The starting design is a 65-residue minibinder that lays two helices against its target, a response regulator from Calditrichota, or possibly one domain of that protein.

Target sequence: MSKVNMAKILIIDDVEVARNTMKRMLERKGHTILEAENGKKGIKIVEQEDLNLVITDIIMPDMEGIETIRKLVKMKPGLPIIAVTASTDSPYLQMALKFGAVCGLFKPFKQAELLNVVEKALNHK

Starting design: QKKSKSKEEKREKIYKELMRAARIIFRLHKIIKNGGVSPSQRRFLKWLIKILIERIYELLDQFPQ

Here is the predicted structure of the unmutated complex.
Amino acid sequence: MSKVNMAKILIIDDVEVARNTMKRMLERKGHTILEAENGKKGIKIVEQEDLNLVITDIIMPDMEGIETIRKLVKMKPGLPIIAVTASTDSPYLQMALKFGAVCGLFKPFKQAELLNVVEKALNHK
Amino acid sequence: QKKSKSKEEKREKIYKELMRAARIIFRLHKIIKNGGVSPSQRRFLKWLIKILIERIYELLDQFPQ
Repeated sequence: MSKVNMAKILIIDDVEVARNTMKRMLERKGHTILEAENGKKGIKIVEQEDLNLVITDIIMPDMEGIETIRKLVKMKPGLPIIAVTASTDSPYLQMALKFGAVCGLFKPFKQAELLNVVEKALNHK
Repeated sequence: QKKSKSKEEKREKIYKELMRAARIIFRLHKIIKNGGVSPSQRRFLKWLIKILIERIYELLDQFPQ
């Protein structure tokens, strides 16, 4: 049963290196990865694709990540969202969770940490 | 349904205040990171950020479930 957790995952992050790092870690486990460099493009992909999970950075210009989370929750209430942030001394993750993200993850993270939150999000209920 | 609508109105009001504070914090951090501020200006901006963070936590506590 654990091997059937191959999922279609969207990564929204305006930093290419961060997106590529997460993509490589998740593809090694058999997941299919879609990418968006901002919230607007991410929302369009969610409209067009059947996704199992979204991973989005919170800290995109003018807090776009928080607005993206809120909009995605309204569009697709059952679609789990992981919020990612480098900011440990701010309330942004707590905001993201309040607005519907199911899990959070602080940068930098090890592969095991990413895989654990992805598994938790895919099985959340 | 009147109860459900009132709860959503409170959520929207609090959301707007949360986003206003968060955007100011984001912009203040950007000013500090980009430089061009004196040490005393940096201390003042960090103090403002602390005040705004405290406000966000107050608003999160008020957020209807």

All the structures and binding changes described here come from computational prediction, and none has been measured in the lab.

On the binder's first helix, Tyr15, Leu18, Met19 and Ala22 cover a largely hydrophobic patch formed by the target's Ile66, Met95, Phe99 and Arg70. Phe26 lies against the target loop from Ile59 to Met63. Salt bridges join binder Glu12 to target Arg70, Arg23 to Glu67, and Arg27 to Asp62. From the second helix and the loop after it, Ile53, Ile56, Tyr57, Leu60 and Phe63 run along the target's Pro91, Gln94, Met95, Lys98 and Phe99. Each design is built on the best so far, the reference, and compared with it.

With glutamine in place of Arg27, the design ranks about the same as the start. The salt bridge to target Asp62 disappears and Gln27 finds no lasting partner, while a hydrogen bond involving backbone appears between binder Leu60 and target Lys98. Salt bridges near solvent often add little over hydration, which may be the case here. The start remains the reference.

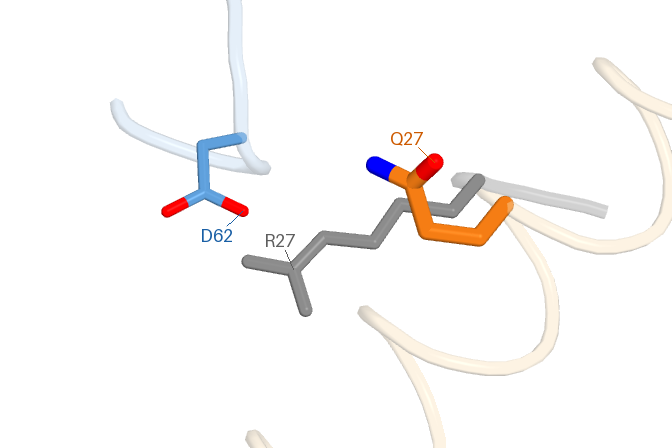
Glutamine in place of Arg27 near target Asp62, with the old side chain in gray, the new one in orange and the target in blue. Dashes in these pictures mark polar contacts in a single prediction; the discussion ignores those that don't recur across predictions.

Serine in place of Tyr57, together with aspartate in place of Leu60, is predicted to weaken binding greatly. Tyr57 rests on target Pro91 and Gln94, and Leu60 on Gln94, Met95 and Lys98. Without them the binder cannot be placed reliably. Both mutations trade broad packing surfaces for short polar groups, so either could be responsible.

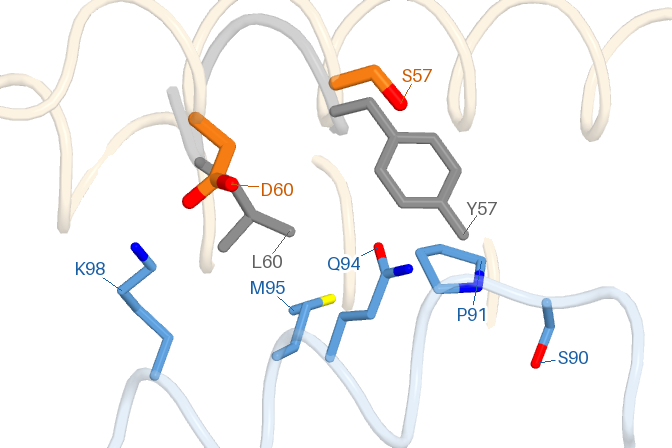
Serine in place of Tyr57 and aspartate in place of Leu60, with target Pro91, Gln94, Met95 and Lys98.

Lysine in place of Leu60, on its own, is expected to give a much weaker binder. Again no dependable pose emerges, and this time position 60 is isolated. Leucine probably suits the site because it covers target Met95 and the aliphatic parts of Gln94 and Lys98, whereas lysine brings a charge to that surface, beside another positive charge.

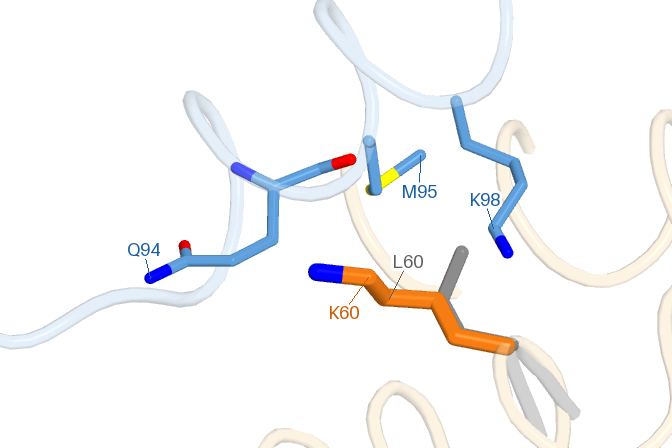
Lysine in place of Leu60, laid onto the earlier design's pose, with target Gln94, Met95 and Lys98.

A design with valine in place of Tyr15, leucine in place of Ala22 and histidine in place of Tyr57 ranks far worse. Its position on the target is uncertain, so we can reason only from the old contacts. Valine would cover less of target Arg70 and Phe99, leucine might crowd Met95, and histidine offers Pro91 and Gln94 a smaller, more polar ring. These effects cannot be separated.

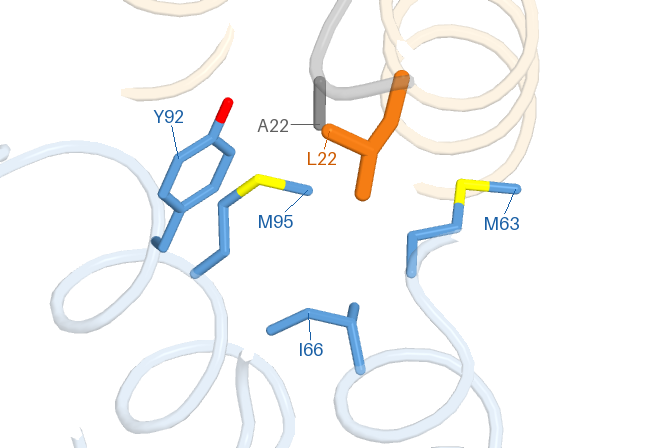
Leucine in place of Ala22, with target Met63, Ile66, Tyr92 and Met95.

With aspartate in place of Glu12 and tryptophan in place of Ile56, the modelled interaction gets weaker. The prediction settles on no clear binding mode. Aspartate has less reach toward target Arg70, and an indole may be too bulky for the space that isoleucine fills against Pro91 and Met95.

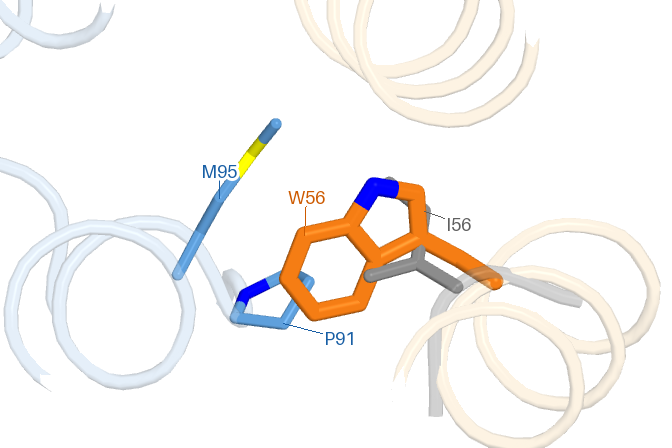
Tryptophan in place of Ile56, with target Pro91 and Met95.

Aspartate in place of Glu12, now paired with tyrosine in place of Phe26, leaves the ranking essentially unchanged. Asp12 only grazes target Arg70, while Tyr26 keeps the phenylalanine's packing on Ile59, Pro61, Asp62 and Met63. Since the shorter acid is tolerated here, tryptophan becomes the likelier cause of the previous design's decline. The start is still the reference.

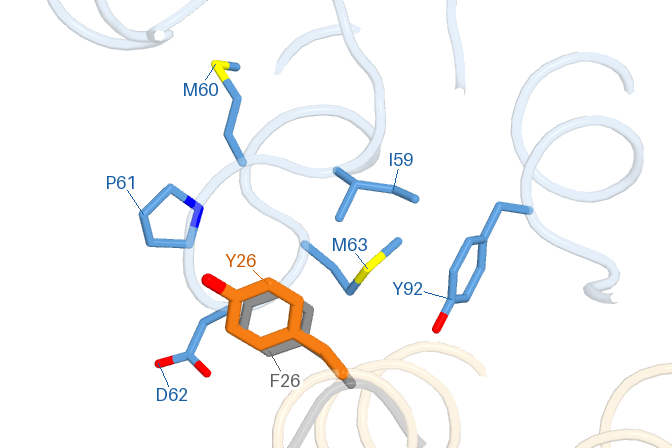
Tyrosine in place of Phe26, with the target loop from Ile59 to Met63 and Tyr92.

Histidine in place of Arg27 makes no appreciable difference to predicted binding. The ring just brushes target Asp62 and does not replace the salt bridge, further evidence that this pairing contributes little.

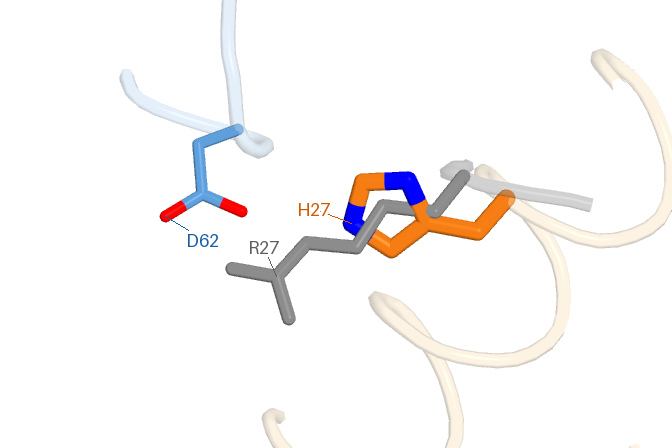
Histidine in place of Arg27, beside target Asp62.

Tyrosine in place of Arg27 also ranks level with the reference. It makes no persistent contact with the target. Amide, imidazole and phenol all do about as well as arginine, so position 27 appears peripheral, and Arg27 stays.

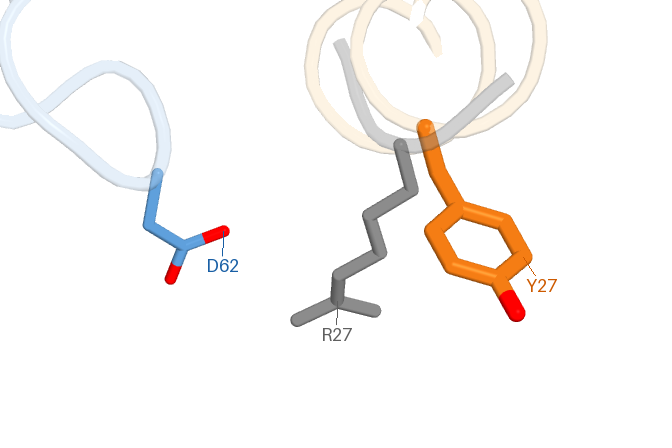
Tyrosine in place of Arg27, beside target Asp62.

Combining lysine in place of Glu12 with glutamine in place of Leu60 gives a design that is far inferior by the score. It has no trustworthy pose. Lys12 may be repelled by target Arg70, and Gln60 offers a polar amide to the surface around Met95. The blame cannot be divided, but every polar replacement of Leu60 so far has come with a large decline.

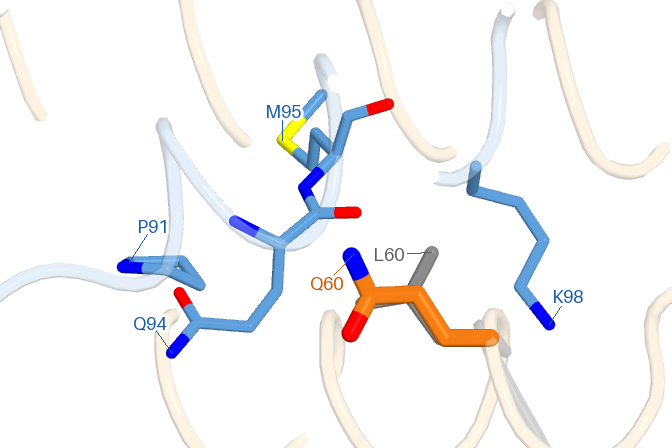
Glutamine in place of Leu60, laid onto the earlier design's pose, with target Pro91, Gln94, Met95 and Lys98.

Glutamine in place of Arg11, with phenylalanine in place of Tyr15, is predicted to strengthen binding. Position 11 goes from no regular contact to a glancing one with target Arg70. Phe15 keeps the packing on Arg70 and Phe99 and adds Ile66 and Glu67. Elsewhere, binder Met19 reaches target Met63 and Leu60 gains the backbone hydrogen bond with Lys98, while Phe26 lets go of Pro61 and Asp62. Dropping the hydroxyl may let the ring settle more closely, although removing a positive charge near Arg70 could also help. Both mutations enter the new reference.

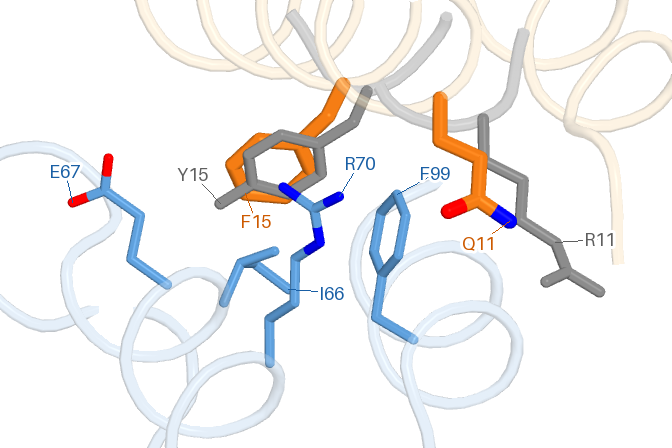
Phenylalanine in place of Tyr15 and glutamine in place of Arg11, with target Ile66, Glu67, Arg70 and Phe99.

With glutamate in place of His29, the modelled interaction holds about steady. A marginal contact with target Tyr92 becomes a hydrogen bond, and binder Phe26 regains Asp62. However, Phe26 loses the backbone hydrogen bond it has with Tyr92 in the reference. The exchange may simply cancel out, and His29 is retained.

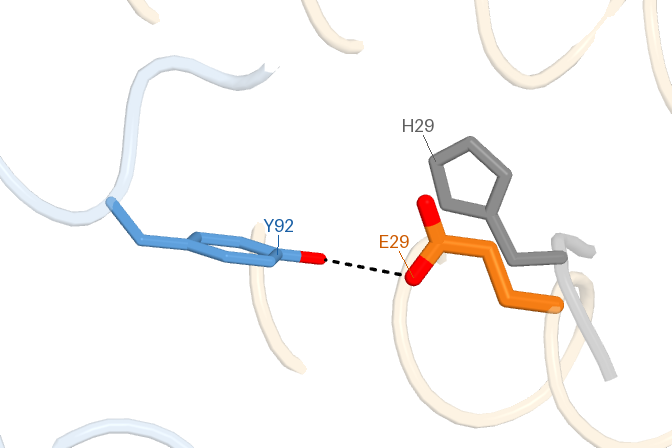
Glutamate in place of His29, with target Tyr92.

Asparagine in place of Arg23 and tryptophan in place of His29 together rank worse. In the reference, Arg23 lies against target Asp62 and Met63, hydrogen-bonds to the Asp62 backbone, and forms salt bridges with Asp62 and Glu67. Short, neutral asparagine hardly reaches that loop. Trp29 finds no stable contact, and the backbone hydrogen bond between binder Phe26 and target Tyr92 is lost. The arginine network is the more obvious loss, though this design does not isolate it.

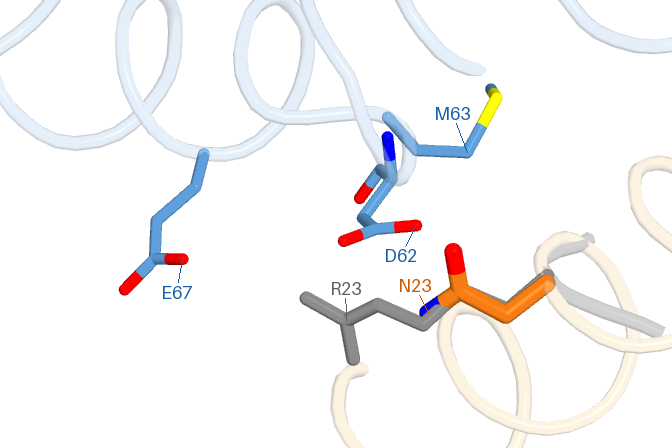
Asparagine in place of Arg23, with target Asp62, Met63 and Glu67.

Aspartate in place of Met19 is expected to make a far weaker binder. Methionine spans target Met63 and Ile66, but aspartate keeps only Met63, and the binder shifts. Its Ala22 leaves target Met95, and Arg23 gives up its packing and backbone hydrogen bond with Asp62. Fresh contacts from Phe15, Arg23 and Phe26 to the target's Met63, Pro61 and Met60, respectively, do not compensate. The likely problem is a carboxylate on a hydrophobic patch, close to the acidic Glu67.

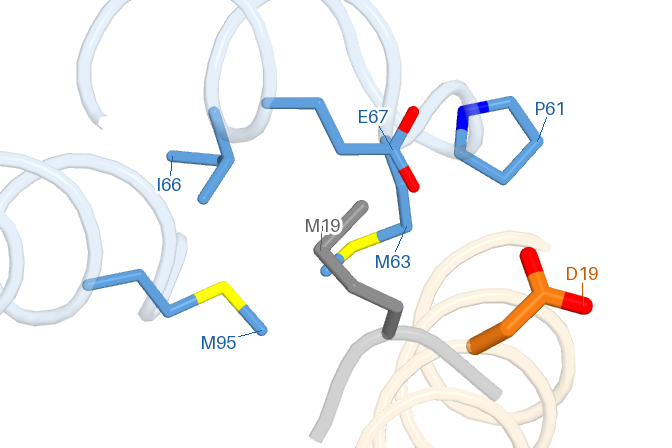
Aspartate in place of Met19, with target Pro61, Met63, Ile66, Glu67 and Met95.

A design carrying histidine in place of Phe26, arginine in place of Trp47 and methionine in place of Leu48 is superior by the score. His26 keeps the packing on target Met63 and the backbone hydrogen bond with Tyr92, but loses Ile59. Positions 47 and 48 make no sustained contact with the target before or after. The contacts do not explain the gain, and no single mutation can be credited. All three are carried into the reference.

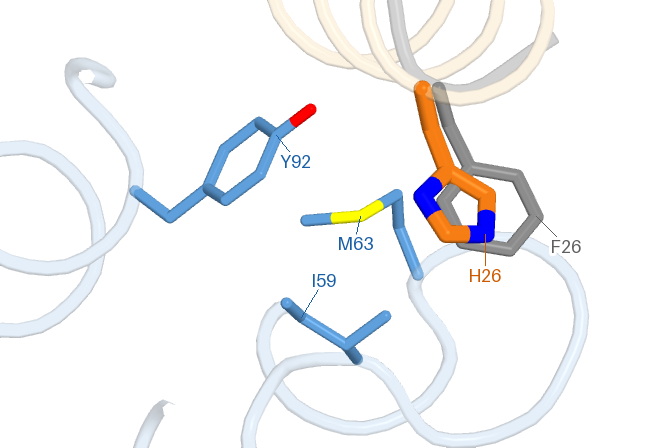
Histidine in place of Phe26, with target Ile59, Met63 and Tyr92.

With alanine in place of Leu18, the modelled interaction gets stronger. Ala18 still touches target Phe99, and binder Leu60 now packs on that ring too. Glu12 adds a salt bridge to target Lys74, while Phe15 loses Ile66. The smaller side chain plausibly lets the helices close around Phe99. This design becomes the reference.

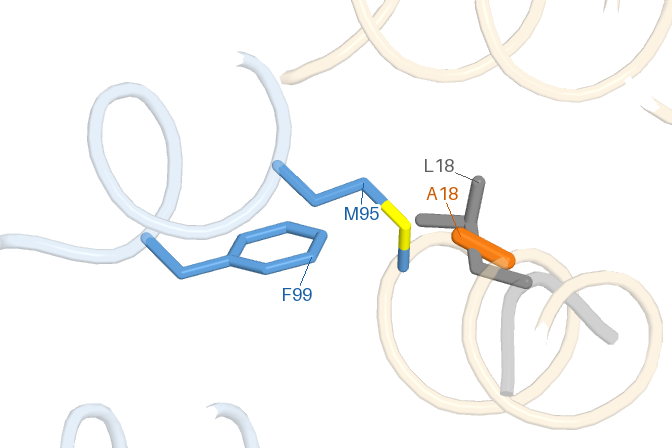
Alanine in place of Leu18, with target Met95 and Phe99.

Glutamate in place of His29, tried on this newer background, again ranks about the same. Where histidine only skims target Tyr92, glutamate hydrogen-bonds to both Ser90 and Tyr92. These bonds may merely replace ones made with water, and the mutation is not adopted.

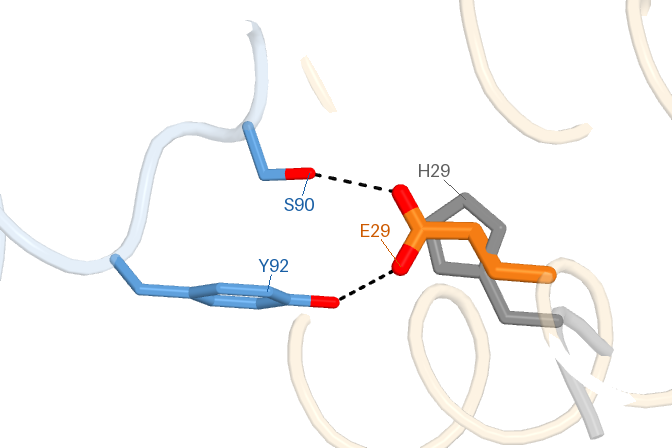
Glutamate in place of His29, with target Ser90 and Tyr92.

Phenylalanine in place of Ile25 leaves predicted binding much as it was. Isoleucine is barely within reach of target Pro91 and Tyr92, whereas the ring packs on both and on Ser90. But binder Ala22 loses Tyr92, Ile53 loses Pro91, and His26 swaps its backbone hydrogen bond with Tyr92 for a different one to the same residue. The ring seems to displace about as much as it adds, so the reference stands.

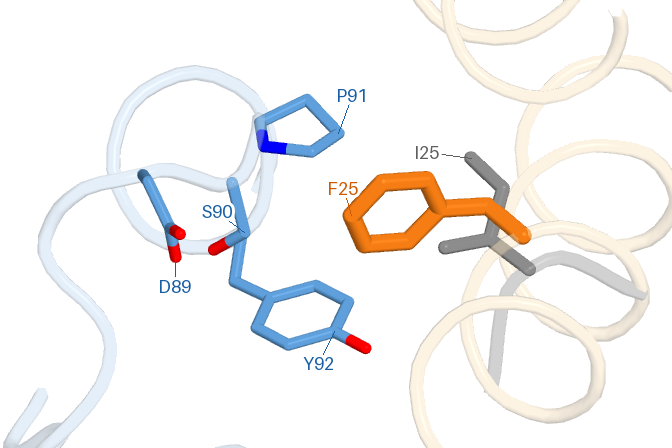
Phenylalanine in place of Ile25, with target Asp89, Ser90, Pro91 and Tyr92.

The best design overall is therefore the one that introduced Ala18, and it also carries Gln11, Phe15, His26, Arg47 and Met48. It ranks far better than the start, and its interface is predicted with confidence.

Final design: QKKSKSKEEKQEKIFKEAMRAARIIHRLHKIIKNGGVSPSQRRFLKRMIKILIERIYELLDQFPQ

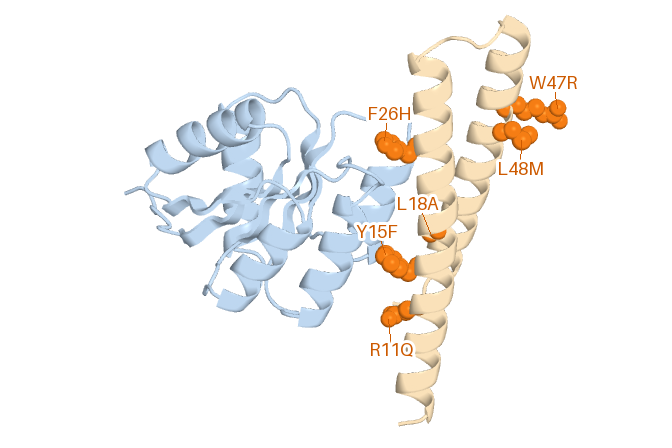
The final complex, with the target in pale blue, the binder in pale orange and the side chains that differ from the start as orange spheres.

For this target, the predictions favor a close hydrophobic fit over Met63, Ile66, Pro91, Met95 and Phe99. The clearest requirements on the binder are nonpolar side chains at 19 and 60, here methionine and leucine, and a small one at 18, where alanine ranks above leucine. Designs that changed several residues at once also support phenylalanine at 15, alanine at 22, isoleucine at 56 and tyrosine at 57. Ile53 and Phe63 complete the packing but were never varied.

Around that core, the favored arrangement has Arg23 facing the target's Asp62 and Glu67, an acid at 12 facing Arg70 and Lys74, and a ring at 26 against Met63. The predictions argue against charge at 19 or 60 and, less directly, against polar residues at 60, extra bulk at 22 or 56, and shortening Arg23. Position 27 tolerates varied side chains, and added contacts from 25 or 29 bring no predicted gain.